Designing a minibinder against a gammaproteobacterial SDR family oxidoreductase

A phenylalanine on one of the target's helices is the landmark of this site, with acidic and basic side chains further along the helix and a largely hydrophobic strand nearby. The target is an SDR family NAD(P)-dependent oxidoreductase from Gammaproteobacteria, and the binder has 72 residues. All structures and binding effects here were predicted by computer, and none were measured in a lab.

Target sequence: MILFGKKDQPSRNAYAVVTGAGSGIGRSFAVELAKRGGSVVCADINLEAAEETVTLLEQQGAKAFAMRCDVGDAEQVNHLAETAEILFGHPVTLVINNA

Starting binder: MTEEEFREFARDFLENTLDGGYEVLPEEELPEEIKKYLPKNYRELPKKGIYVLVNIDSDLNVTVYAYDPEAQ

Predicted structure:
Amino acid sequence: MILFGKKDQPSRNAYAVVTGAGSGIGRSFAVELAKRGGSVVCADINLEAAEETVTLLEQQGAKAFAMRCDVGDAEQVNHLAETAEILFGHPVTLVINNA
Amino acid sequence: MTEEEFREFARDFLENTLDGGYEVLPEEELPEEIKKYLPKNYRELPKKGIYVLVNIDSDLNVTVYAYDPEAQ
């Protein structure tokens, strides 16, 4: 059941966008959110790195997507947010801004 | 940091900080750099959920912002 409004545990079953997700701490957040039942858009300025993270998440059985995004560009960030909603078929519920 | 250390940091933050509670802010208190992650029509959103935004800076300081259209 998807609940609207406040969540008791935002990290569980999230529809999440993680920036800087291609390595380091961003990749780790993506992996942990996926383990908690989430769907994750993995964004990074290096698309290949984001795709590597998606592969890890898919190996865990999670729904994940890679996108190239320069977080210094507001139009790219808005595009990322809009595209994530379409890919999920659900509003984004969590953003990890790590970049 | 090692991959294991990154994973432990993320796990601890999600469990003990994010899931432990967050403050819901009115729109006027949200930093401008965070608002770009909201949908362009966020003021017209159907009341379907809360946006939770986590900002991690270059020093690994973590700040949580939450926006609830119904709390306006």
């Amino acid at each position: 059941m998807i609940l609207f409004g406040k969540k008791d545990q935002p990290s569980r079953n999230a529809y999440a966008v993680v920036t800087g997700a291609g390595s380091g701490i961003g990749r780790s957040f993506a992996v942990e959110l996926a383990k908690r039942g989430g769907s994750v858009v993995c964004a990074d300025i290096n698309l290949e790195a984001a795709e590597e993270t998606v592969t890890l998440l898919e190996q865990q059985g999670a729904k994940a997507f890679a996108m190239r995004c320069d977080v210094g560009d507001a139009e790219q960030v808005n595009h990322l947010a809009e595209t994530a909603e379409i890919l999920f078929g659900h509003p984004v519920t969590l953003v990890i801004n790590n970049a | 940091m090692t991959e294991e250390e990154f994973r432990e940091f993320a796990r601890d933050f999600l469990e003990n900080t994010l899931d432990g509670g967050y403050e819901v802010l009115p729109e006027e208190e949200l930093p401008e750099e965070i608002k770009k992650y909201l949908p362009k029509n966020y003021r017209e959103l159907p009341k379907k959920g809360i946006y939770v935004l986590v900002n991690i800076d270059s020093d690994l300081n973590v700040t949580v912002y939450a926006y609830d259209p119904e709390a306006q």

The binder's first helix lay across that landmark, target Phe29, while its first strand paired with the target's strand from Thr93 to Asn97. Below, swapped residues always belong to the binder, and the partners they touch belong to the target.

The first mutant combined E3R, F9S and Y37L. Glu3 had grazed Ser28, Phe9 had packed against Ile25 and Phe29, and Tyr37 had rested on Val77, Val95 and Asn97, hydrogen bonding to the last. The predicted binding call was a loss. Ser9 hardly reached Ile25 and Leu37 kept only Asn97, so removing two rings probably left hydrophobic surface uncovered.

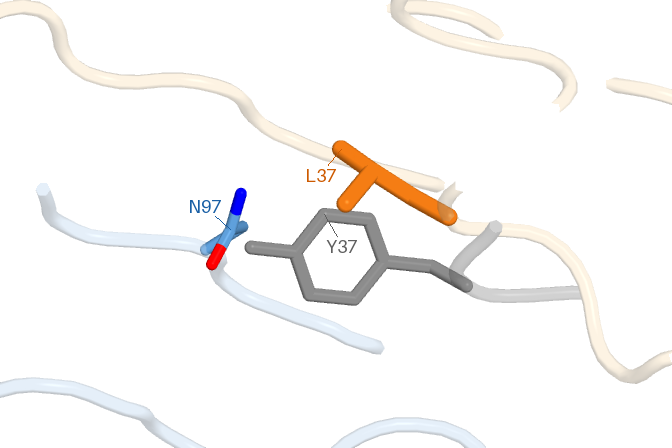
Y37L beside target Asn97, with the old binder laid onto the new pose, the old side chain gray, the new one orange and the target blue. Each close-up shows one of several predicted models, with close polar atoms joined by dashes; only those that persist from model to model count as bonds in the text.

Next came R11K, L38E and K48R. Arg11 had formed a salt bridge with Glu32, Leu38 had brushed Asn78, and Lys48 had no lasting partner. Judged against the starting design, the computed effect on binding was a reduction. Arg48 gained a bridge to Glu85, but Lys11 lost the one to Glu32, and the binder's second helix shed contacts with Ala74, Val77 and Val95. The new charge pair apparently did not cover those losses.

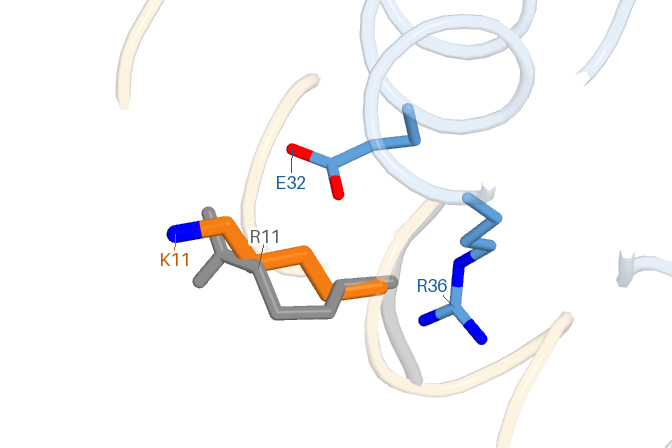
R11K with target Glu32 and Arg36.

Another mutant carried A10L, Y37F and L53Q. Ala10 had sat against Ser28 and Phe29, Tyr37 on its valine patch, and strand residue Leu53 on Val95. In the model, the binder appeared to hold the target far less tightly. Phe37 added Thr19 but gave up the hydrogen bond, and Gln53 put a polar group on Val95. Leu10 reached Glu32 while binder Arg7 lost its bridge to that residue, which suggests crowding under the helix.

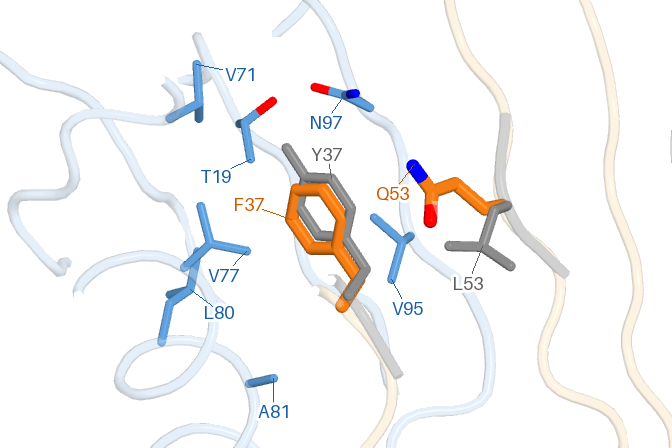
Y37F and L53Q among target Thr19, Val77, Val95 and Asn97.

F9T, D19R and K40Y followed. Phe9 had covered Ile25 and Phe29, and Lys40 had leaned on Asn78 and Glu82. Asp19 had touched Gln9, hydrogen bonded to Ser11's side chain and backbone, and bridged to Arg36. According to the structural model, these swaps decreased binding. Thr9 lost Phe29, Tyr40 only skimmed Glu82, and Arg19 made none of the aspartate's polar bonds. A positive side chain probably suits Arg36's neighborhood poorly.

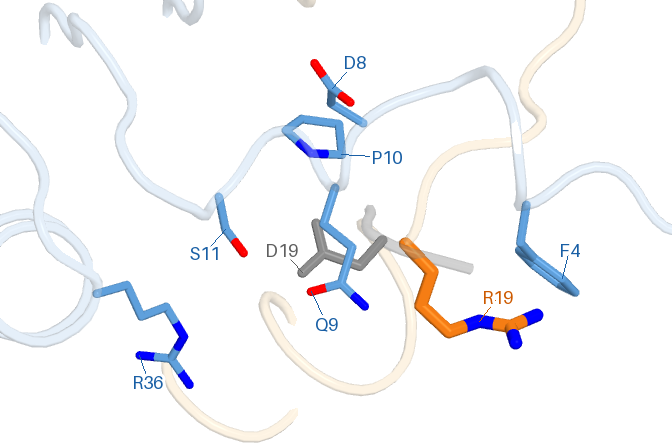
D19R near target Gln9, Pro10, Ser11 and Arg36.

The next set was A10L, V24Q and L38S. Ala10 had nestled against Ser28 and Phe29, while the two loop residues had little or no target contact. The predicted call was a large loss. Leu10 again stretched to Glu32, and binder Arg7 came off Ser28 and Val31. With two similar results, I suspect leucine was too bulky here, though it was never tested alone.

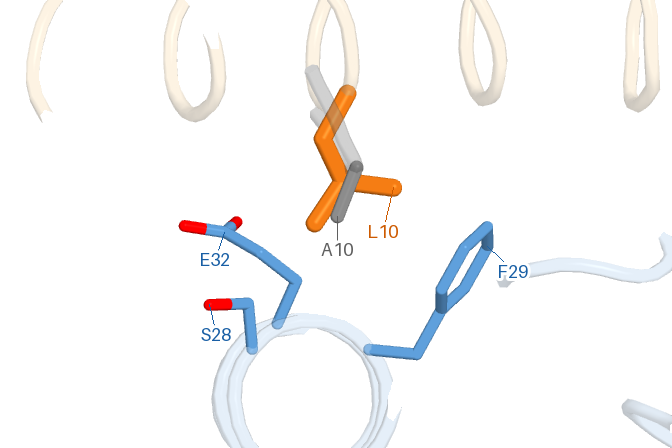
A10L against target Ser28, Phe29 and Glu32.

F6M, R11S and E15W all fell in the first helix. Phe6 had covered Gly24 and Ile25, Arg11 had paired with Glu32, and Glu15 had grazed Arg36. The modelled effect was a reduction in binding. Met6 kept both partners, Trp15 barely engaged the target, and Ser11 touched Glu32 without a salt bridge. That missing charge pair was a plausible cost.

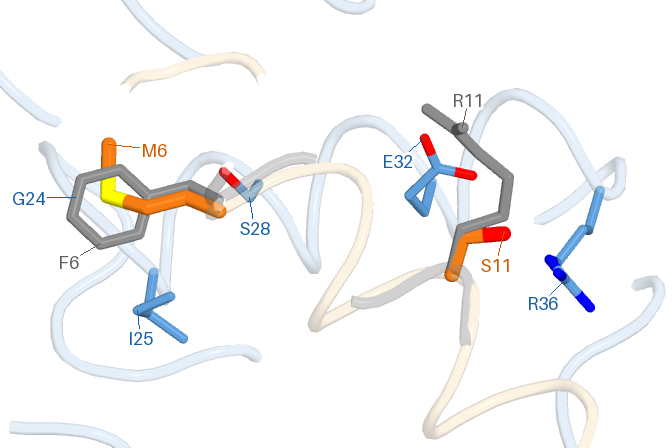
F6M and R11S with target Gly24, Ile25 and Glu32.

Then came F6R, K36I and Y37F. Phe6 had lain on Gly24 and Ile25, Lys36 had touched Ala74 and Val77 and hydrogen bonded to Val71's backbone, and Tyr37 had bonded to Asn97. With these swaps, the binder was predicted to bind more tightly, and all three were carried forward. Arg6 kept the same partners, Ile36 stayed on Ala74 and Val77, and Phe37 packed on Thr19, Val77, Val95 and Asn97. Two hydrogen bonds disappeared, so this patch may prefer nonpolar cover, although no single swap could be credited.

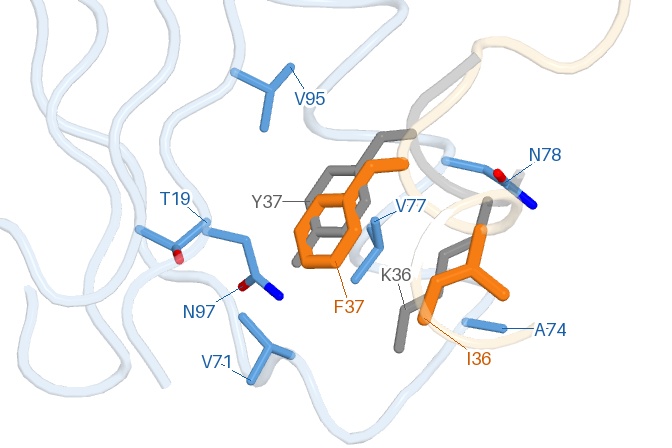
Y37F and K36I near target Thr19, Ala74, Val77, Val95 and Asn97.

On that new background, Y51F, L53Y and I56V changed the binder's strand. Tyr51 had touched Val92 and Val95, Leu53 only Val95, and Ile56 had contacted Phe29 and Asn98 while pairing with Asn97's backbone. The structural model showed increased binding, making this the best design so far. Phe51 added Thr93, and Tyr53 spanned Val95 and Asn97, hydrogen bonding to the latter. Binder Phe37 moved off Asn97 and gained Val17, while Val56 kept only its backbone bond. Broader aromatic coverage of the target strand likely helped.

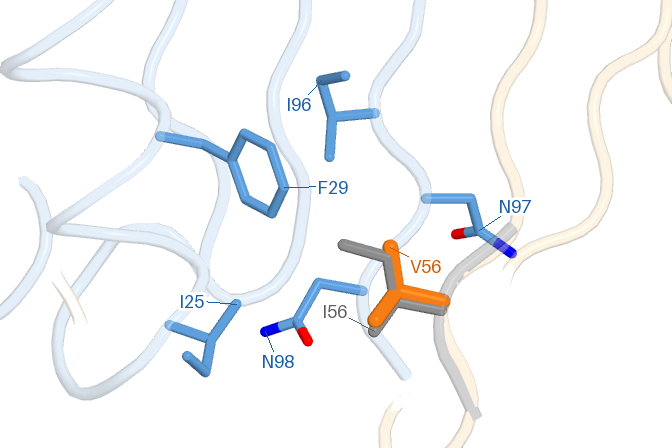
I56V with target Phe29, Asn97 and Asn98.

I50T, F51V and Y53L came next. Ile50 had packed on Phe4, Phe51 on Val92, Thr93 and Val95, and Tyr53 on Val95 and Asn97. The computed call against the best design so far was a loss. Thr50 left Phe4, Val51 barely met the strand, and Leu53 lost Asn97. The smaller side chains probably covered too little.

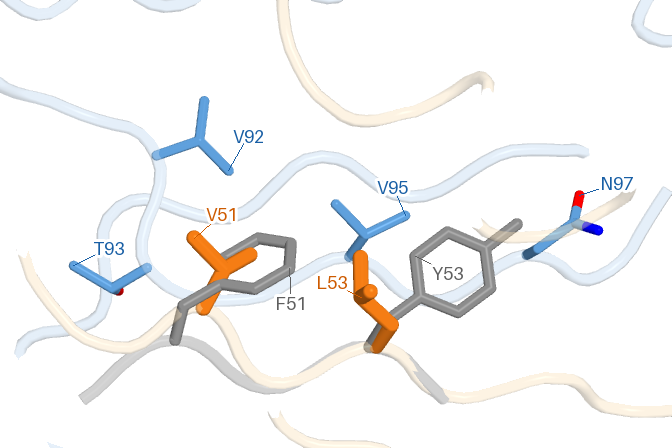
F51V and Y53L along target Val92, Thr93, Val95 and Asn97.

Another mutant joined I36M, Y53V and V56Q. Ile36 had rested on Val77, Tyr53 had spanned Val95 and Asn97, and Val56 had paired with Asn97's backbone. The predicted effect was a large reduction in binding. Met36 added Ala74 and Gln56 kept the backbone bond, but Val53 scarcely touched Val95. Losing the tyrosine's ring and hydroxyl was the most visible explanation.

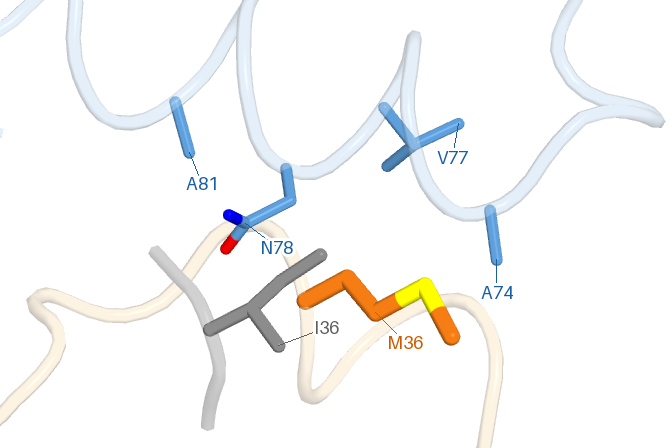
I36M beside target Ala74 and Val77.

R6T, G20I and I36F followed. Arg6 had lain on Gly24 and Ile25, Gly20 had no steady partner, and Ile36 had touched Val77. The modelled binder appeared to bind less tightly. Yet Thr6 added a hydrogen bond to Ser28, Phe36 added Ala74 and Asn78, and Ile20 stayed off the target. Binder Leu14 and Leu18 each lost a partner, but the contacts did not clearly explain the result.

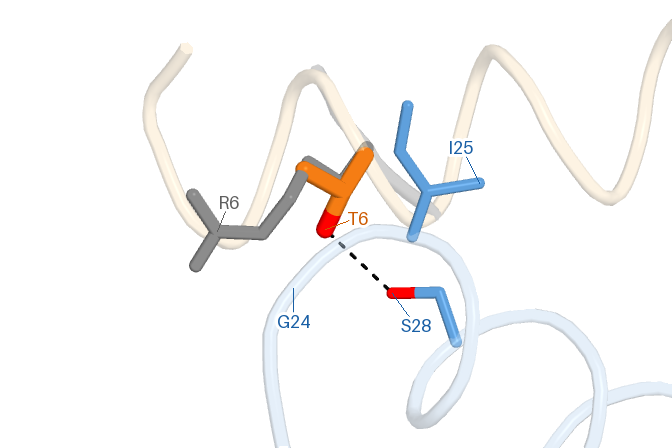
R6T with target Gly24, Ile25 and Ser28.

The next mutant had R6F, I50T and F51V, replacing residues that had covered Gly24 and Ile25, Phe4, and the strand around Thr93, respectively. According to the model, binding decreased sharply. Phe6 kept arginine's partners, while Thr50 and Val51 again made only glancing contact. Those two swaps had fared less badly alongside Y53L, hinting that arginine was preferable to phenylalanine at position 6, for reasons the contacts did not show.

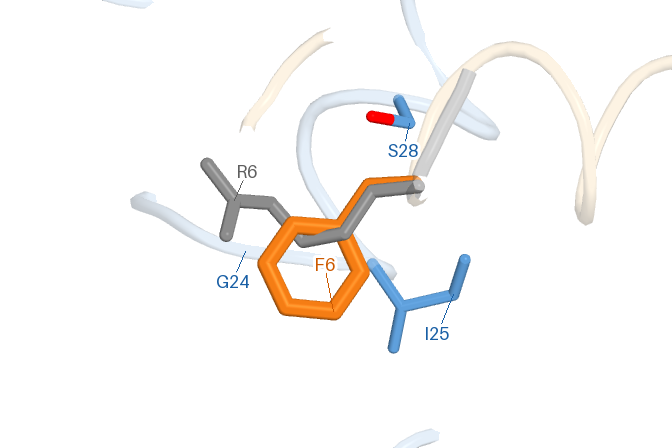
R6F with target Gly24, Ile25 and Ser28.

D19K, F51V and V52P were then combined. Asp19 had bonded to Ser11 and Arg36, Phe51 had covered Val92, Thr93 and Val95, and Val52 had packed on Pro10 and Leu94 while pairing with the backbones of Thr93 and Val95. The predicted call was a large loss. Lys19 kept only Gln9, and Val51 only Thr93. Proline has no backbone NH, which probably explained why Pro52 lost the bond to Thr93.

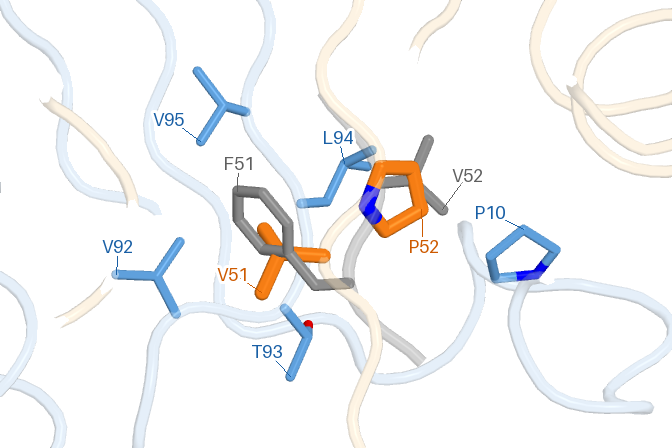
V52P and F51V near target Pro10, Thr93, Leu94 and Val95.

R6Q, R11K and Y53F came after that. Arg6 had touched Gly24 and Ile25, Arg11 had bridged to Glu32 despite target Lys35's nearby positive charge, and Tyr53 had bonded to Asn97. The computed effect on binding was a reduction. All three replacements kept their packing, but the salt bridge and hydrogen bond vanished, suggesting that these polar links mattered.

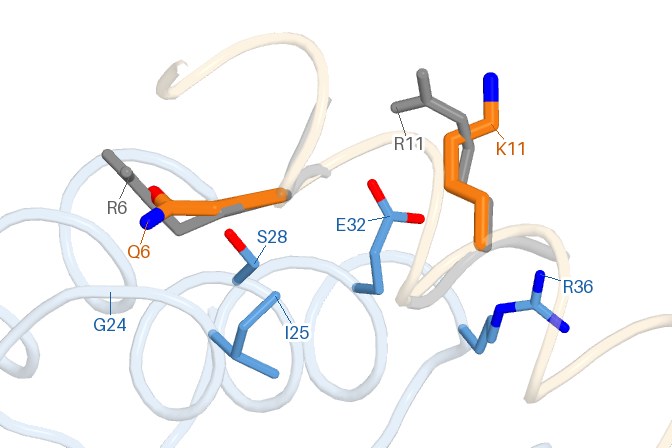
R6Q and R11K with target Gly24, Ile25 and Glu32.

Next were D19R, F37L and Y53F. Asp19 had held Ser11 and Arg36, Phe37 had packed among Val17, Val77, Ala81 and Val95, and Tyr53 had bonded to Asn97. The binder appeared, by prediction, to bind far less tightly. Arg19 retained only Gln9, Leu37 missed Val17 and Ala81, and Phe53 had no hydroxyl to offer. Weakening several anchors at once probably added up.

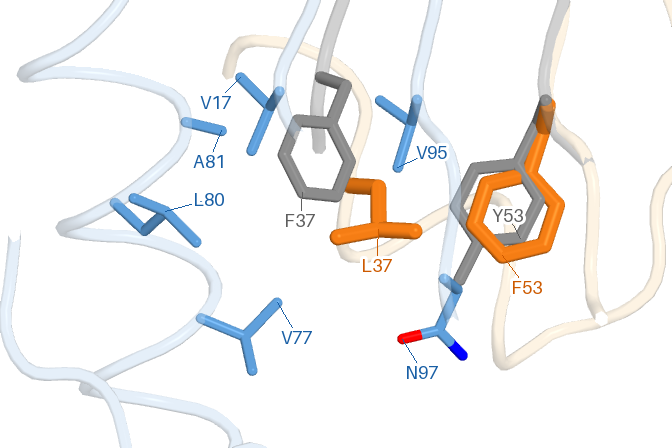
F37L and Y53F among target Val17, Val77, Ala81, Val95 and Asn97.

F37R, I50D and F51V replaced the ring in that hydrophobic patch, the isoleucine on Phe4 and the ring over Val92 and Val95. The structural model showed greatly decreased binding. The pose shifted, Arg37 found no stable partner, Asp50 only brushed Phe4 and Lys7, and Val51 kept just Thr93. Charges were likely a poor match for these greasy surfaces.

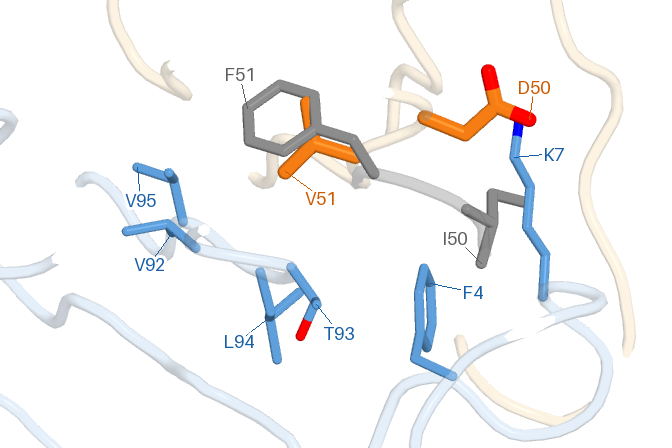
F51V and I50D near target Phe4, Lys7, Val92, Thr93 and Val95.

D19Y, F37E and N55D changed the aspartate bound to Ser11 and Arg36, the ring among the valines, and an asparagine hydrogen bonded to Asn97. The predicted call was a large loss. Asp55 kept its bond, but Tyr19 touched only Gln9 and Glu37 barely reached Val77 and Asn97. Binder Glu15 picked up Arg36, as it had whenever Asp19 was replaced, but that was apparently not enough.

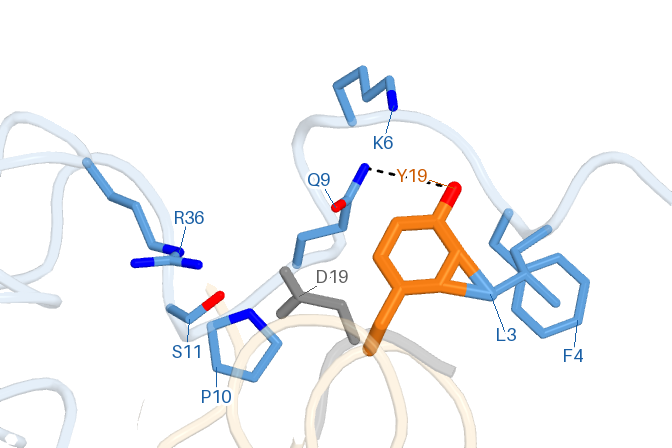
D19Y near target Gln9, Ser11 and Arg36.

The best design overall carried F6R, K36I, Y37F, Y51F, L53Y and I56V. Its predicted binding was far better than the start's, and its interface was modelled with confidence.

Final binder: MTEEERREFARDFLENTLDGGYEVLPEEELPEEIKIFLPKNYRELPKKGIFVYVNVDSDLNVTVYAYDPEAQ

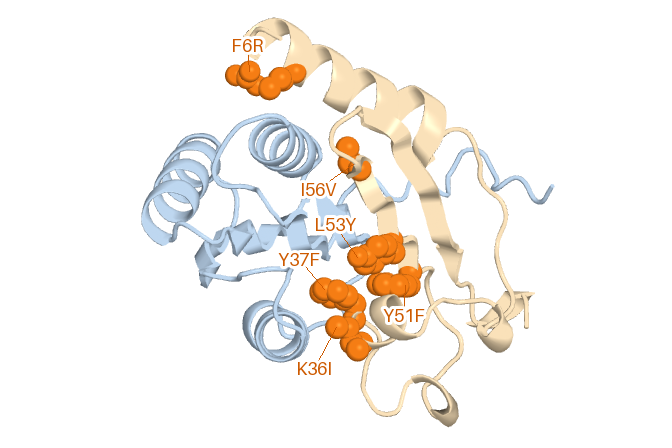
The whole final complex, with the target pale blue, the binder pale orange and the changed side chains as orange spheres.

Since swaps always came in groups, preferences at single positions remain inferences. The predictions favor a binder helix that covers target Phe29 with hydrophobic Phe9, Phe13 and Leu14 around a small Ala10. They favor arginine at 6, arginine at 11 for target Glu32, and aspartate at 19 for target Ser11 and Arg36. The patch around target Val77 seems to want nonpolar Ile36 and Phe37. Along the target strand, the models favor backbone pairing through binder positions 52, 54 and 56, Phe51 over Val92 and Val95, and Tyr53 reaching Asn97, with a hydrophobic Ile50 on target Phe4. They argue against bulk at 10, replacing the acid at 19, charges at 37 or 50, proline at 52, and shrinking the rings at 9, 37, 51 and 53.